# Mutating a minibinder against a 2Fe-2S ferredoxin-type protein

The target is a 2Fe-2S ferredoxin-type domain-containing protein from Alicyclobacillaceae.

Target sequence: MNKIRFEPHGKTVDVRTGVSLLAAARSAKVMLPSKCGGRGACTTCKVQVQSETPLPPLSRMEKHMLSDRMVADGFRLGCQCNVTGDAVVTIPEDPLRRTIRLQLEAARREKEENQ

Starting binder: SFKERARELIKRAKNPELRRILEEILLISEEIKFDRAERIYDKLYDFLERNPHLSIEDLEVLREATDILYEIAEQQ

All structures and binding outcomes here are computed predictions, with no measurements behind them.

## Design 1: Y45→D

Y45→D, in binder helix 3, is predicted to weaken binding. The tyrosine lies against target K35, T44, P95 and L96. Aspartate forms a salt bridge with K35 and still reaches L96, but loses the others, while binder Y41 loses its hydrogen bond to the target's L96 backbone. In this setting, the charge pair apparently cannot make up for the ring. The starting sequence remains the working design.

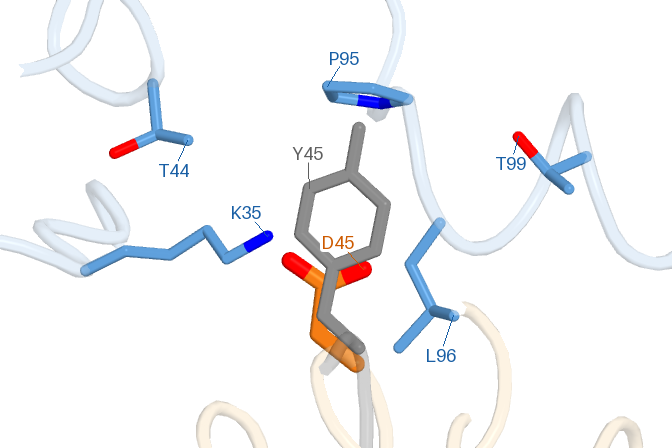
Y45→D beside target K35, T44, P95 and L96, with the old side chain gray, the new one orange and target residues blue. Only one of the repeated predictions is pictured each time, with dashes for its possible hydrogen bonds; the text goes by what most predictions agree on, which may be fewer bonds.

## Design 2: R63→F and E74→Q

A quick look at the prediction for R63→F and E74→Q, both in helix 4, suggests they hurt binding. Phenylalanine settles against target R97 and I100, where arginine made only glancing contact. However, position 74 loses its light touch on target H9, K11 and K29, binder A73 leaves target M31, and binder Y41 loses its bond to the target backbone. These losses may outweigh the added packing, and the pair is dropped.

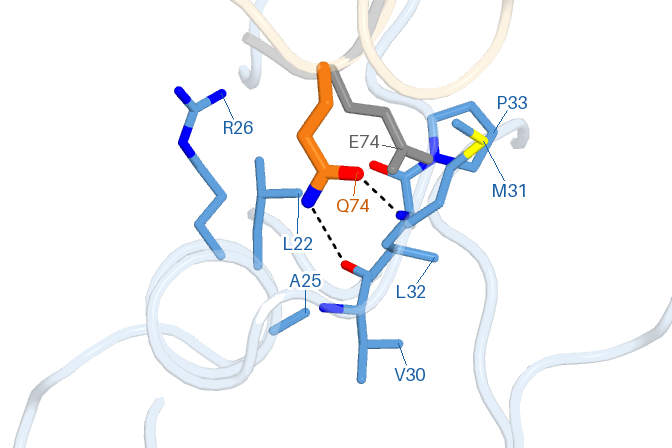
E74→Q, with the old binder laid onto the new pose, near target R26, V30, M31 and P33.

## Design 3: L62→V and Q76→D

In the computed comparison, L62→V with Q76→D leaves binding about the same. The smaller valine in helix 4 still reaches target I100, while aspartate at the binder's tail largely lets go of target K29. New contacts may compensate: binder L48 meets target I100, and binder E74 hydrogen-bonds to the target's M31 backbone. Neither mutation is kept.

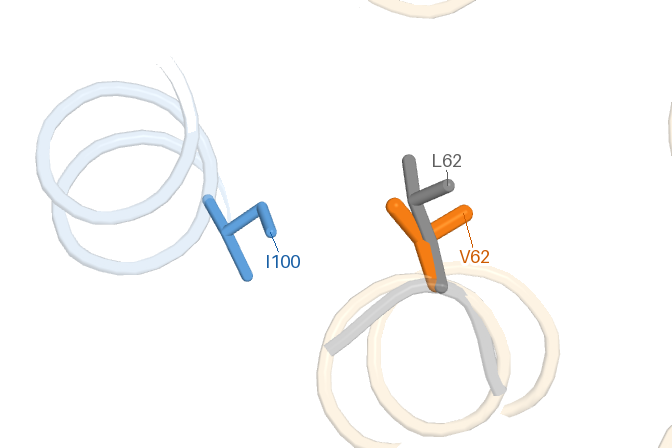
L62→V next to target I100.

## Design 4: E38→N, R63→G and E74→I

Modelling E38→N, R63→G and E74→I suggests poorer binding. Asparagine in helix 3 gives up the salt bridge to target R26, and isoleucine finds no lasting partner. Glycine removes little contact but could destabilize helix 4. Binder Y45 also leaves target K35, and binder A73 leaves target M31. The cause cannot be singled out, and all three are discarded.

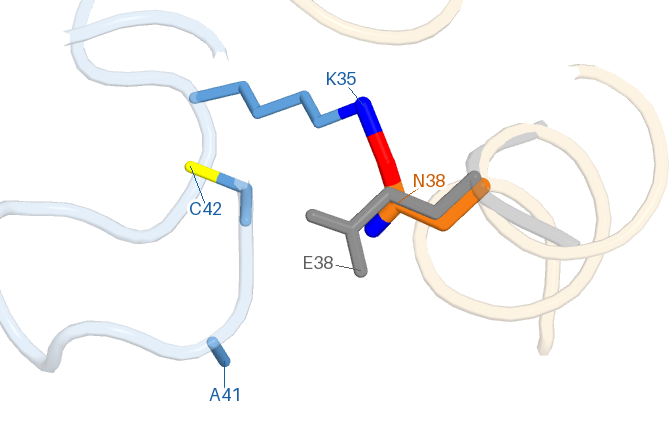
E38→N, with the old binder laid onto the new pose, near target K35, A41 and C42.

## Design 5: Y45→I and Y70→W

Under Y45→I and Y70→W, predicted binding is worse. Tryptophan in helix 4 covers target M31, D94 and R97 as tyrosine did, but loses the hydrogen bond to D94. Isoleucine keeps target L96 and trades K35, T44 and P95 for P33. Hydrophobic bulk alone seems a poor substitute for this pair of tyrosines, so the working design stands.

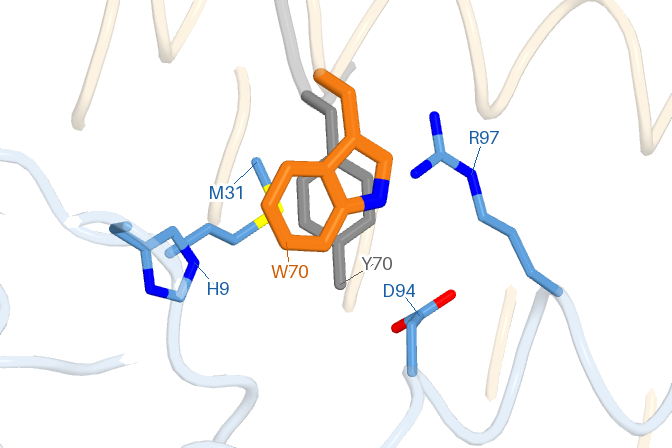
Y70→W among target H9, M31, D94 and R97.

## Design 6: F34→Y and Y41→H

F34→Y with Y41→H, both in helix 3, is predicted to improve binding. Y34 stays against target R26, and its added hydroxyl allows a hydrogen bond to the target's V30 backbone. H41 keeps the hydrogen bond to target D94 and adds contact with M31, though the bond to the L96 backbone goes. Binder E74 also gains a bond to the target's M31 backbone.

A closer fit along this target loop may explain the gain, though neither mutation can take sole credit. Both enter the working design.

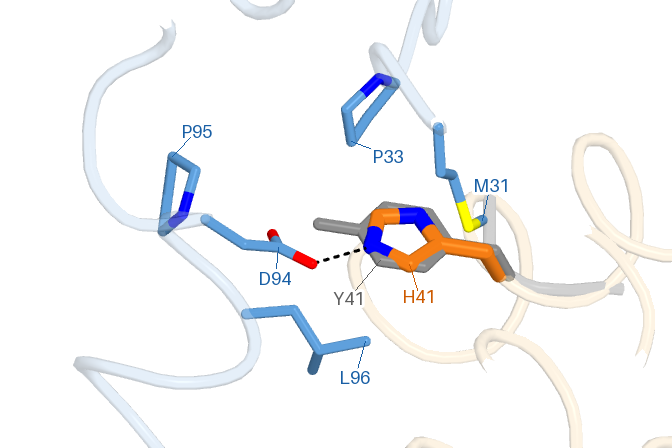
Y41→H beside target M31, P33, D94 and L96.

## Design 7: L48→S and E49→D

At a glance, L48→S with E49→D looks neutral for predicted binding. Both shorten helix 3 side chains. Leucine rested against target L96, T99 and I100, a patch that serine only skims, and aspartate loses the salt bridge to target K35. The contacts don't explain why this costs so little. The pair is not carried forward.

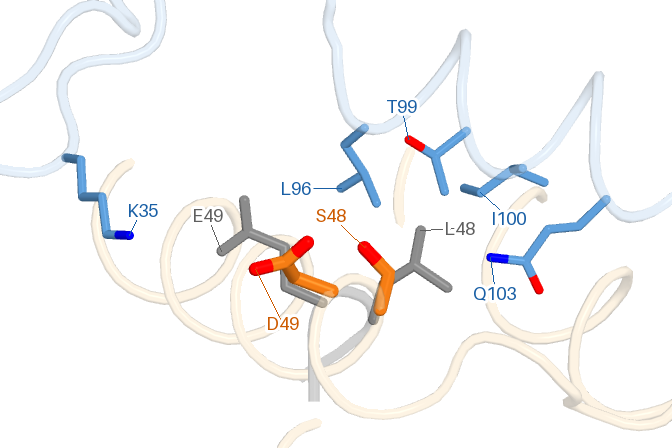
L48→S and E49→D near target K35, L96, T99, I100 and Q103.

## Design 8: D42→N

In the calculations, D42→N strengthens binding. This helix 3 residue stays against target K35 and now hydrogen-bonds to the target's S34 backbone. Binder E38 also bonds to that backbone and meets target P33. Removing a negative charge may let this acidic stretch of the binder sit more comfortably against the loop. N42 joins the working design.

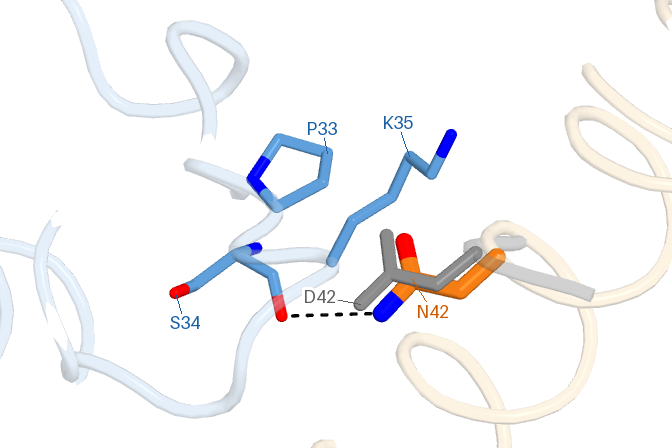
D42→N alongside target P33, S34 and K35.

## Design 9: N42→T

Modelling N42→T suggests essentially unchanged binding. Threonine keeps contact with target K35 but lacks the bond to S34, and binder E38 slips off target P33. This hints that losing aspartate's charge matters more than asparagine's particular hydrogen bond. The working design keeps N42.

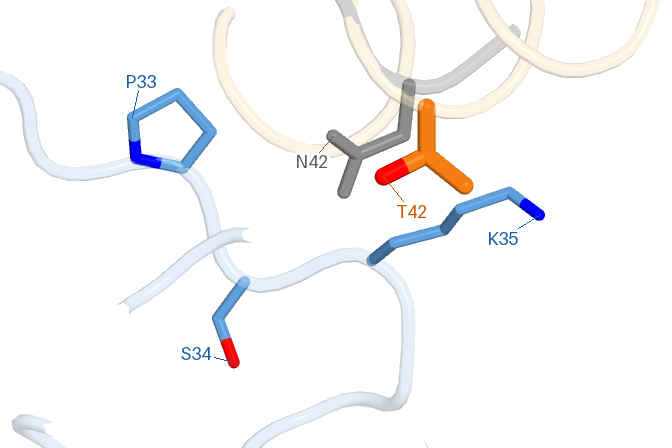
N42→T alongside target P33, S34 and K35.

## Design 10: E38→P, P52→A and Y70→R

With E38→P, P52→A and Y70→R, computed binding is worse. Proline removes the links to target R26, P33 and S34 and may distort helix 3, which would fit nearby binder Y34 losing contacts too. Arginine retains target M31 but loses D94 and R97, perhaps repelled by the latter. Binder loop position 52 had little contact to lose. None of the three is kept.

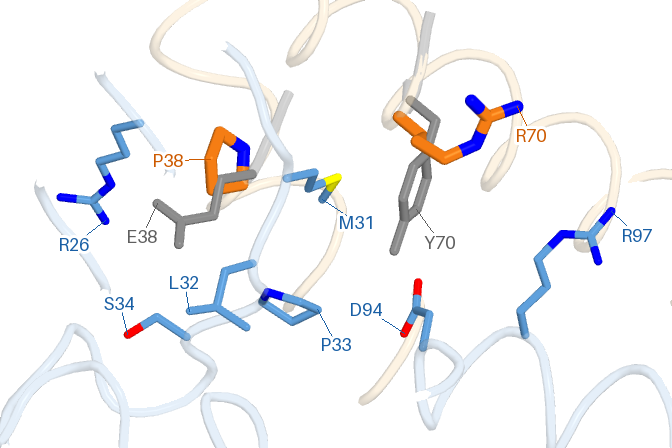
Y70→R and E38→P with target R26, M31, P33, S34, D94 and R97.

## Design 11: D67→A, E74→A and Q76→H

Together, D67→A, E74→A and Q76→H are predicted to weaken binding greatly. A67 cannot form the salt bridge to target R97. A74 gives up contact with target V30 and M31, along with backbone hydrogen bonds involving K11 and M31. A new backbone hydrogen bond between binder H76 and target K29 apparently falls well short of replacing what the helix 4 acids supplied. The set is dropped.

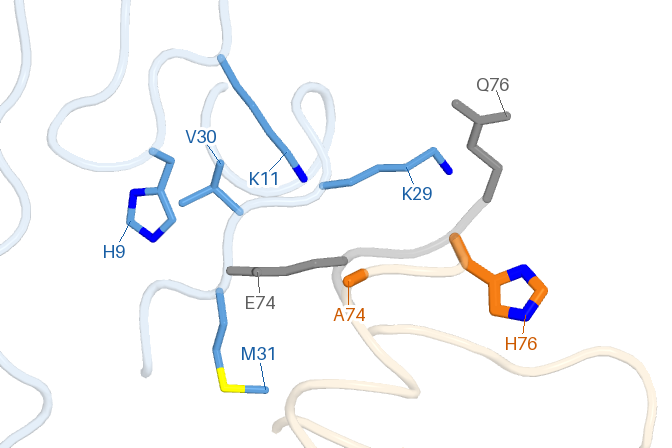
E74→A and Q76→H near target H9, K11, K29, V30 and M31.

## Design 12: E74→Q

A quick check of E74→Q alone suggests it hurts predicted binding. Glutamine is nearly the same size as glutamate, yet it merely brushes target K11 and K29, losing the hydrogen bonds and the fit against target V30 and M31. The charged carboxylate is probably what holds the side chain in this lysine-flanked site. E74 stays.

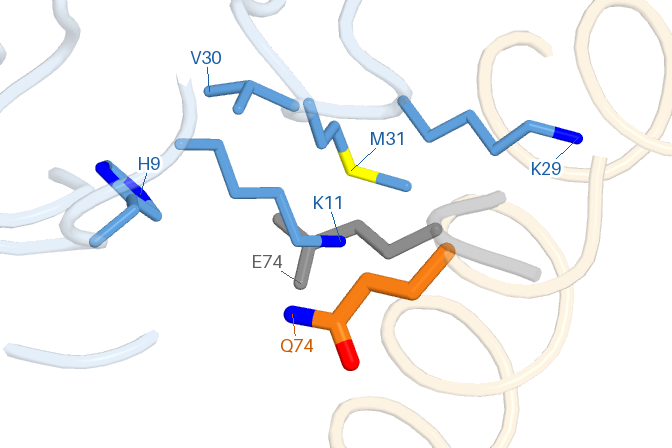
E74→Q near target H9, K11, K29, V30 and M31.

## Design 13: L48→T

In the computed comparison, L48→T leaves binding about level. Threonine keeps target T99 but loses L96 and I100, while binder T48 and N51 gain backbone hydrogen bonds with target Q103. As with serine earlier, position 48 seems to manage without a large hydrophobic side chain. The working design is unchanged.

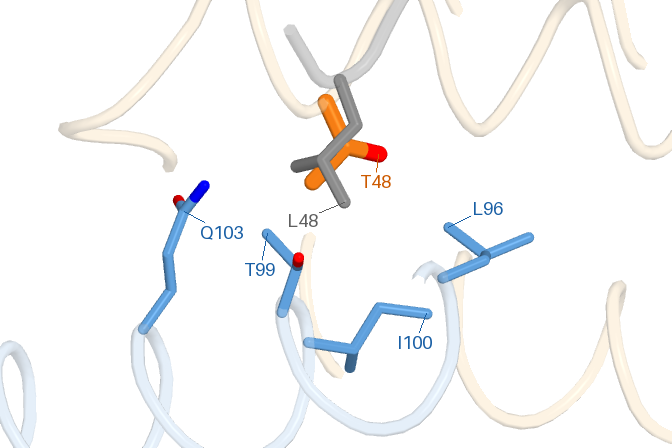
L48→T beside target L96, T99, I100 and Q103.

## Design 14: E38→D, L48→S and D67→N

Modelling E38→D, L48→S and D67→N suggests little change in binding. D38 loses the salt bridge to target R26 but keeps the bond to the S34 backbone. N67 replaces the salt bridge to target R97 with a hydrogen bond, and S48 again makes only faint contact. Retaining hydrogen bonds may be enough at binder positions 38 and 67. The mutations are not adopted.

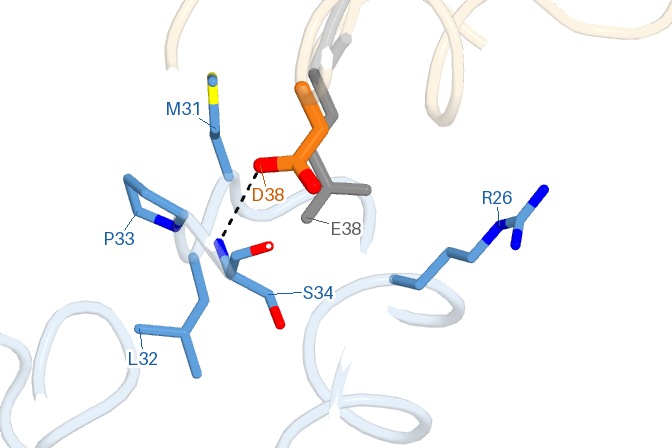
E38→D with target R26, M31, L32, P33 and S34.

## Design 15: D35→W and Y70→M

Under D35→W and Y70→M, predicted binding is worse. Tryptophan in helix 3 leans on target R26, which aspartate only grazed. Methionine preserves contact with target M31, D94 and R97 but cannot donate the hydrogen bond to D94. Losing that bond is a plausible cause, shared with the tryptophan and arginine variants at 70, although each came with other mutations. Both are discarded.

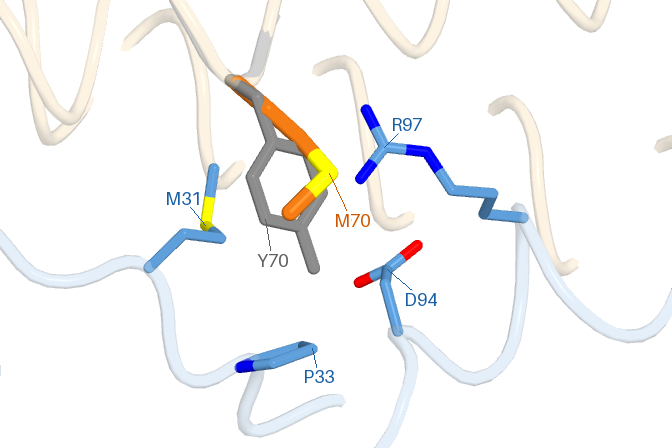
Y70→M among target M31, P33, D94 and R97.

## Design 16: Y34→W, E60→K and E74→N

Y34→W, E60→K and E74→N are expected to weaken binding sharply. Tryptophan still lies against target R26 and V30 but loses tyrosine's hydrogen bonds to the V30 and L32 backbone. Lysine in helix 4 breaks the salt bridge with target R108 and puts a like charge nearby. N74 loses its hold on target K11, V30 and M31. Damage at several sites probably adds up, and nothing is carried forward.

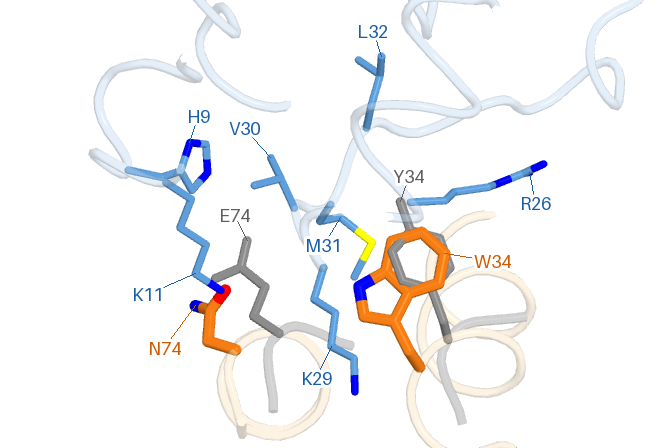
Y34→W and E74→N with target K11, R26, K29, V30, M31 and L32.

## Design 17: Y45→D, T66→V and I72→V

A quick pass on Y45→D, T66→V and I72→V suggests they help predicted binding. D45 gives up target P95, keeps K35 and L96, and adds a salt bridge to K35. In helix 4, V66 touches target L96 and R97 just as threonine did, but swapping a hydroxyl for a methyl may suit the leucine better. Binder position 72 has no stable target contact before or after.

Y45→D alone was unfavorable in design 1, so the difference could lie in the valines or in the helix 3 mutations adopted since. All three enter the working design.

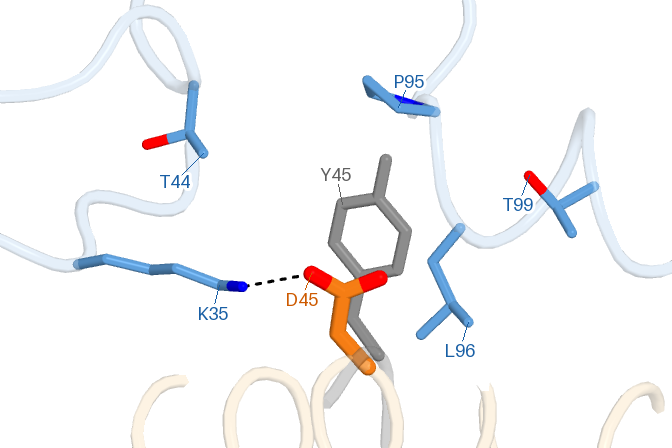
Y45→D beside target K35, T44, P95, L96 and T99.

## Design 18: E4→M

In the calculations, E4→M leaves binding much as it was. This helix 1 position makes no lasting contact with the target as either residue, which probably explains the indifference. Binder E60 comes away from target L104 without evident cost. The mutation is not kept.

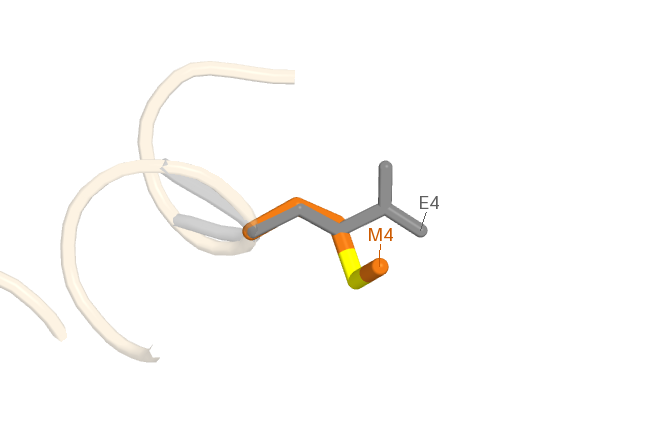
E4→M, with no target residue close enough to be drawn.

## Design 19: R63→Q and E71→W

Modelling R63→Q and E71→W suggests roughly unchanged binding. Glutamine rests against target I100 as arginine does in the working design, so that contact seems not to need a charge. Position 71, also in helix 4, does not engage the target even as tryptophan. Neither mutation is adopted.

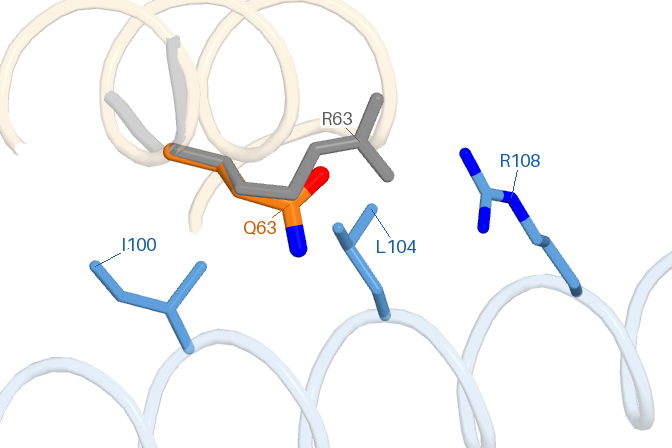
R63→Q near target I100, L104 and R108.

## The best design and what the target wants

Design 17 is the best overall, with predicted binding far better than the starting binder's and a confidently modelled interface. It carries F34→Y, Y41→H, D42→N, Y45→D, T66→V and I72→V.

Final binder: SFKERARELIKRAKNPELRRILEEILLISEEIKYDRAERIHNKLDDFLERNPHLSIEDLEVLREAVDILYEVAEQQ

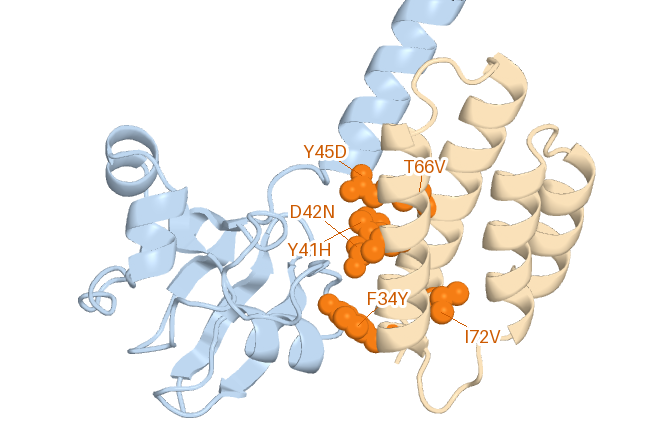
The whole final complex, with the target pale blue, the binder pale orange and side chains that differ from the start as orange spheres.

The predictions favor a binder whose helices 3 and 4 hydrogen-bond to the backbone of the target loop from V30 to S34. On the binder, that means tyrosine at 34, an acid at 38, a neutral polar residue at 42 (asparagine, or threonine despite its missing bond) and glutamate at 74. Single mutations support the choices at 42 and 74, while the others are inferred from combinations.

Around target M31, D94 and L96, the models favor rings that also hydrogen-bond, namely binder H41 and Y70. Hydrophobic binder residues I56, L59, L62 and V66 follow the target helix from L96 to R108. Acids meet the surrounding positive charges: binder D35 and E38 pair with target R26, binder D45, D46 and E49 with target K35, binder D67 with target R97, and binder E60 with target R108. Not every pair appears essential, and D45 features in an improvement only alongside other mutations.

Binder positions 4, 48, 49 and 71 look tolerant of the substitutions tried. The predictions argue against replacing E74, even with glutamine, and against combinations that remove the hydrogen bonds of Y34 or Y70, reverse the charge at 60, or put proline or glycine into the interface helices.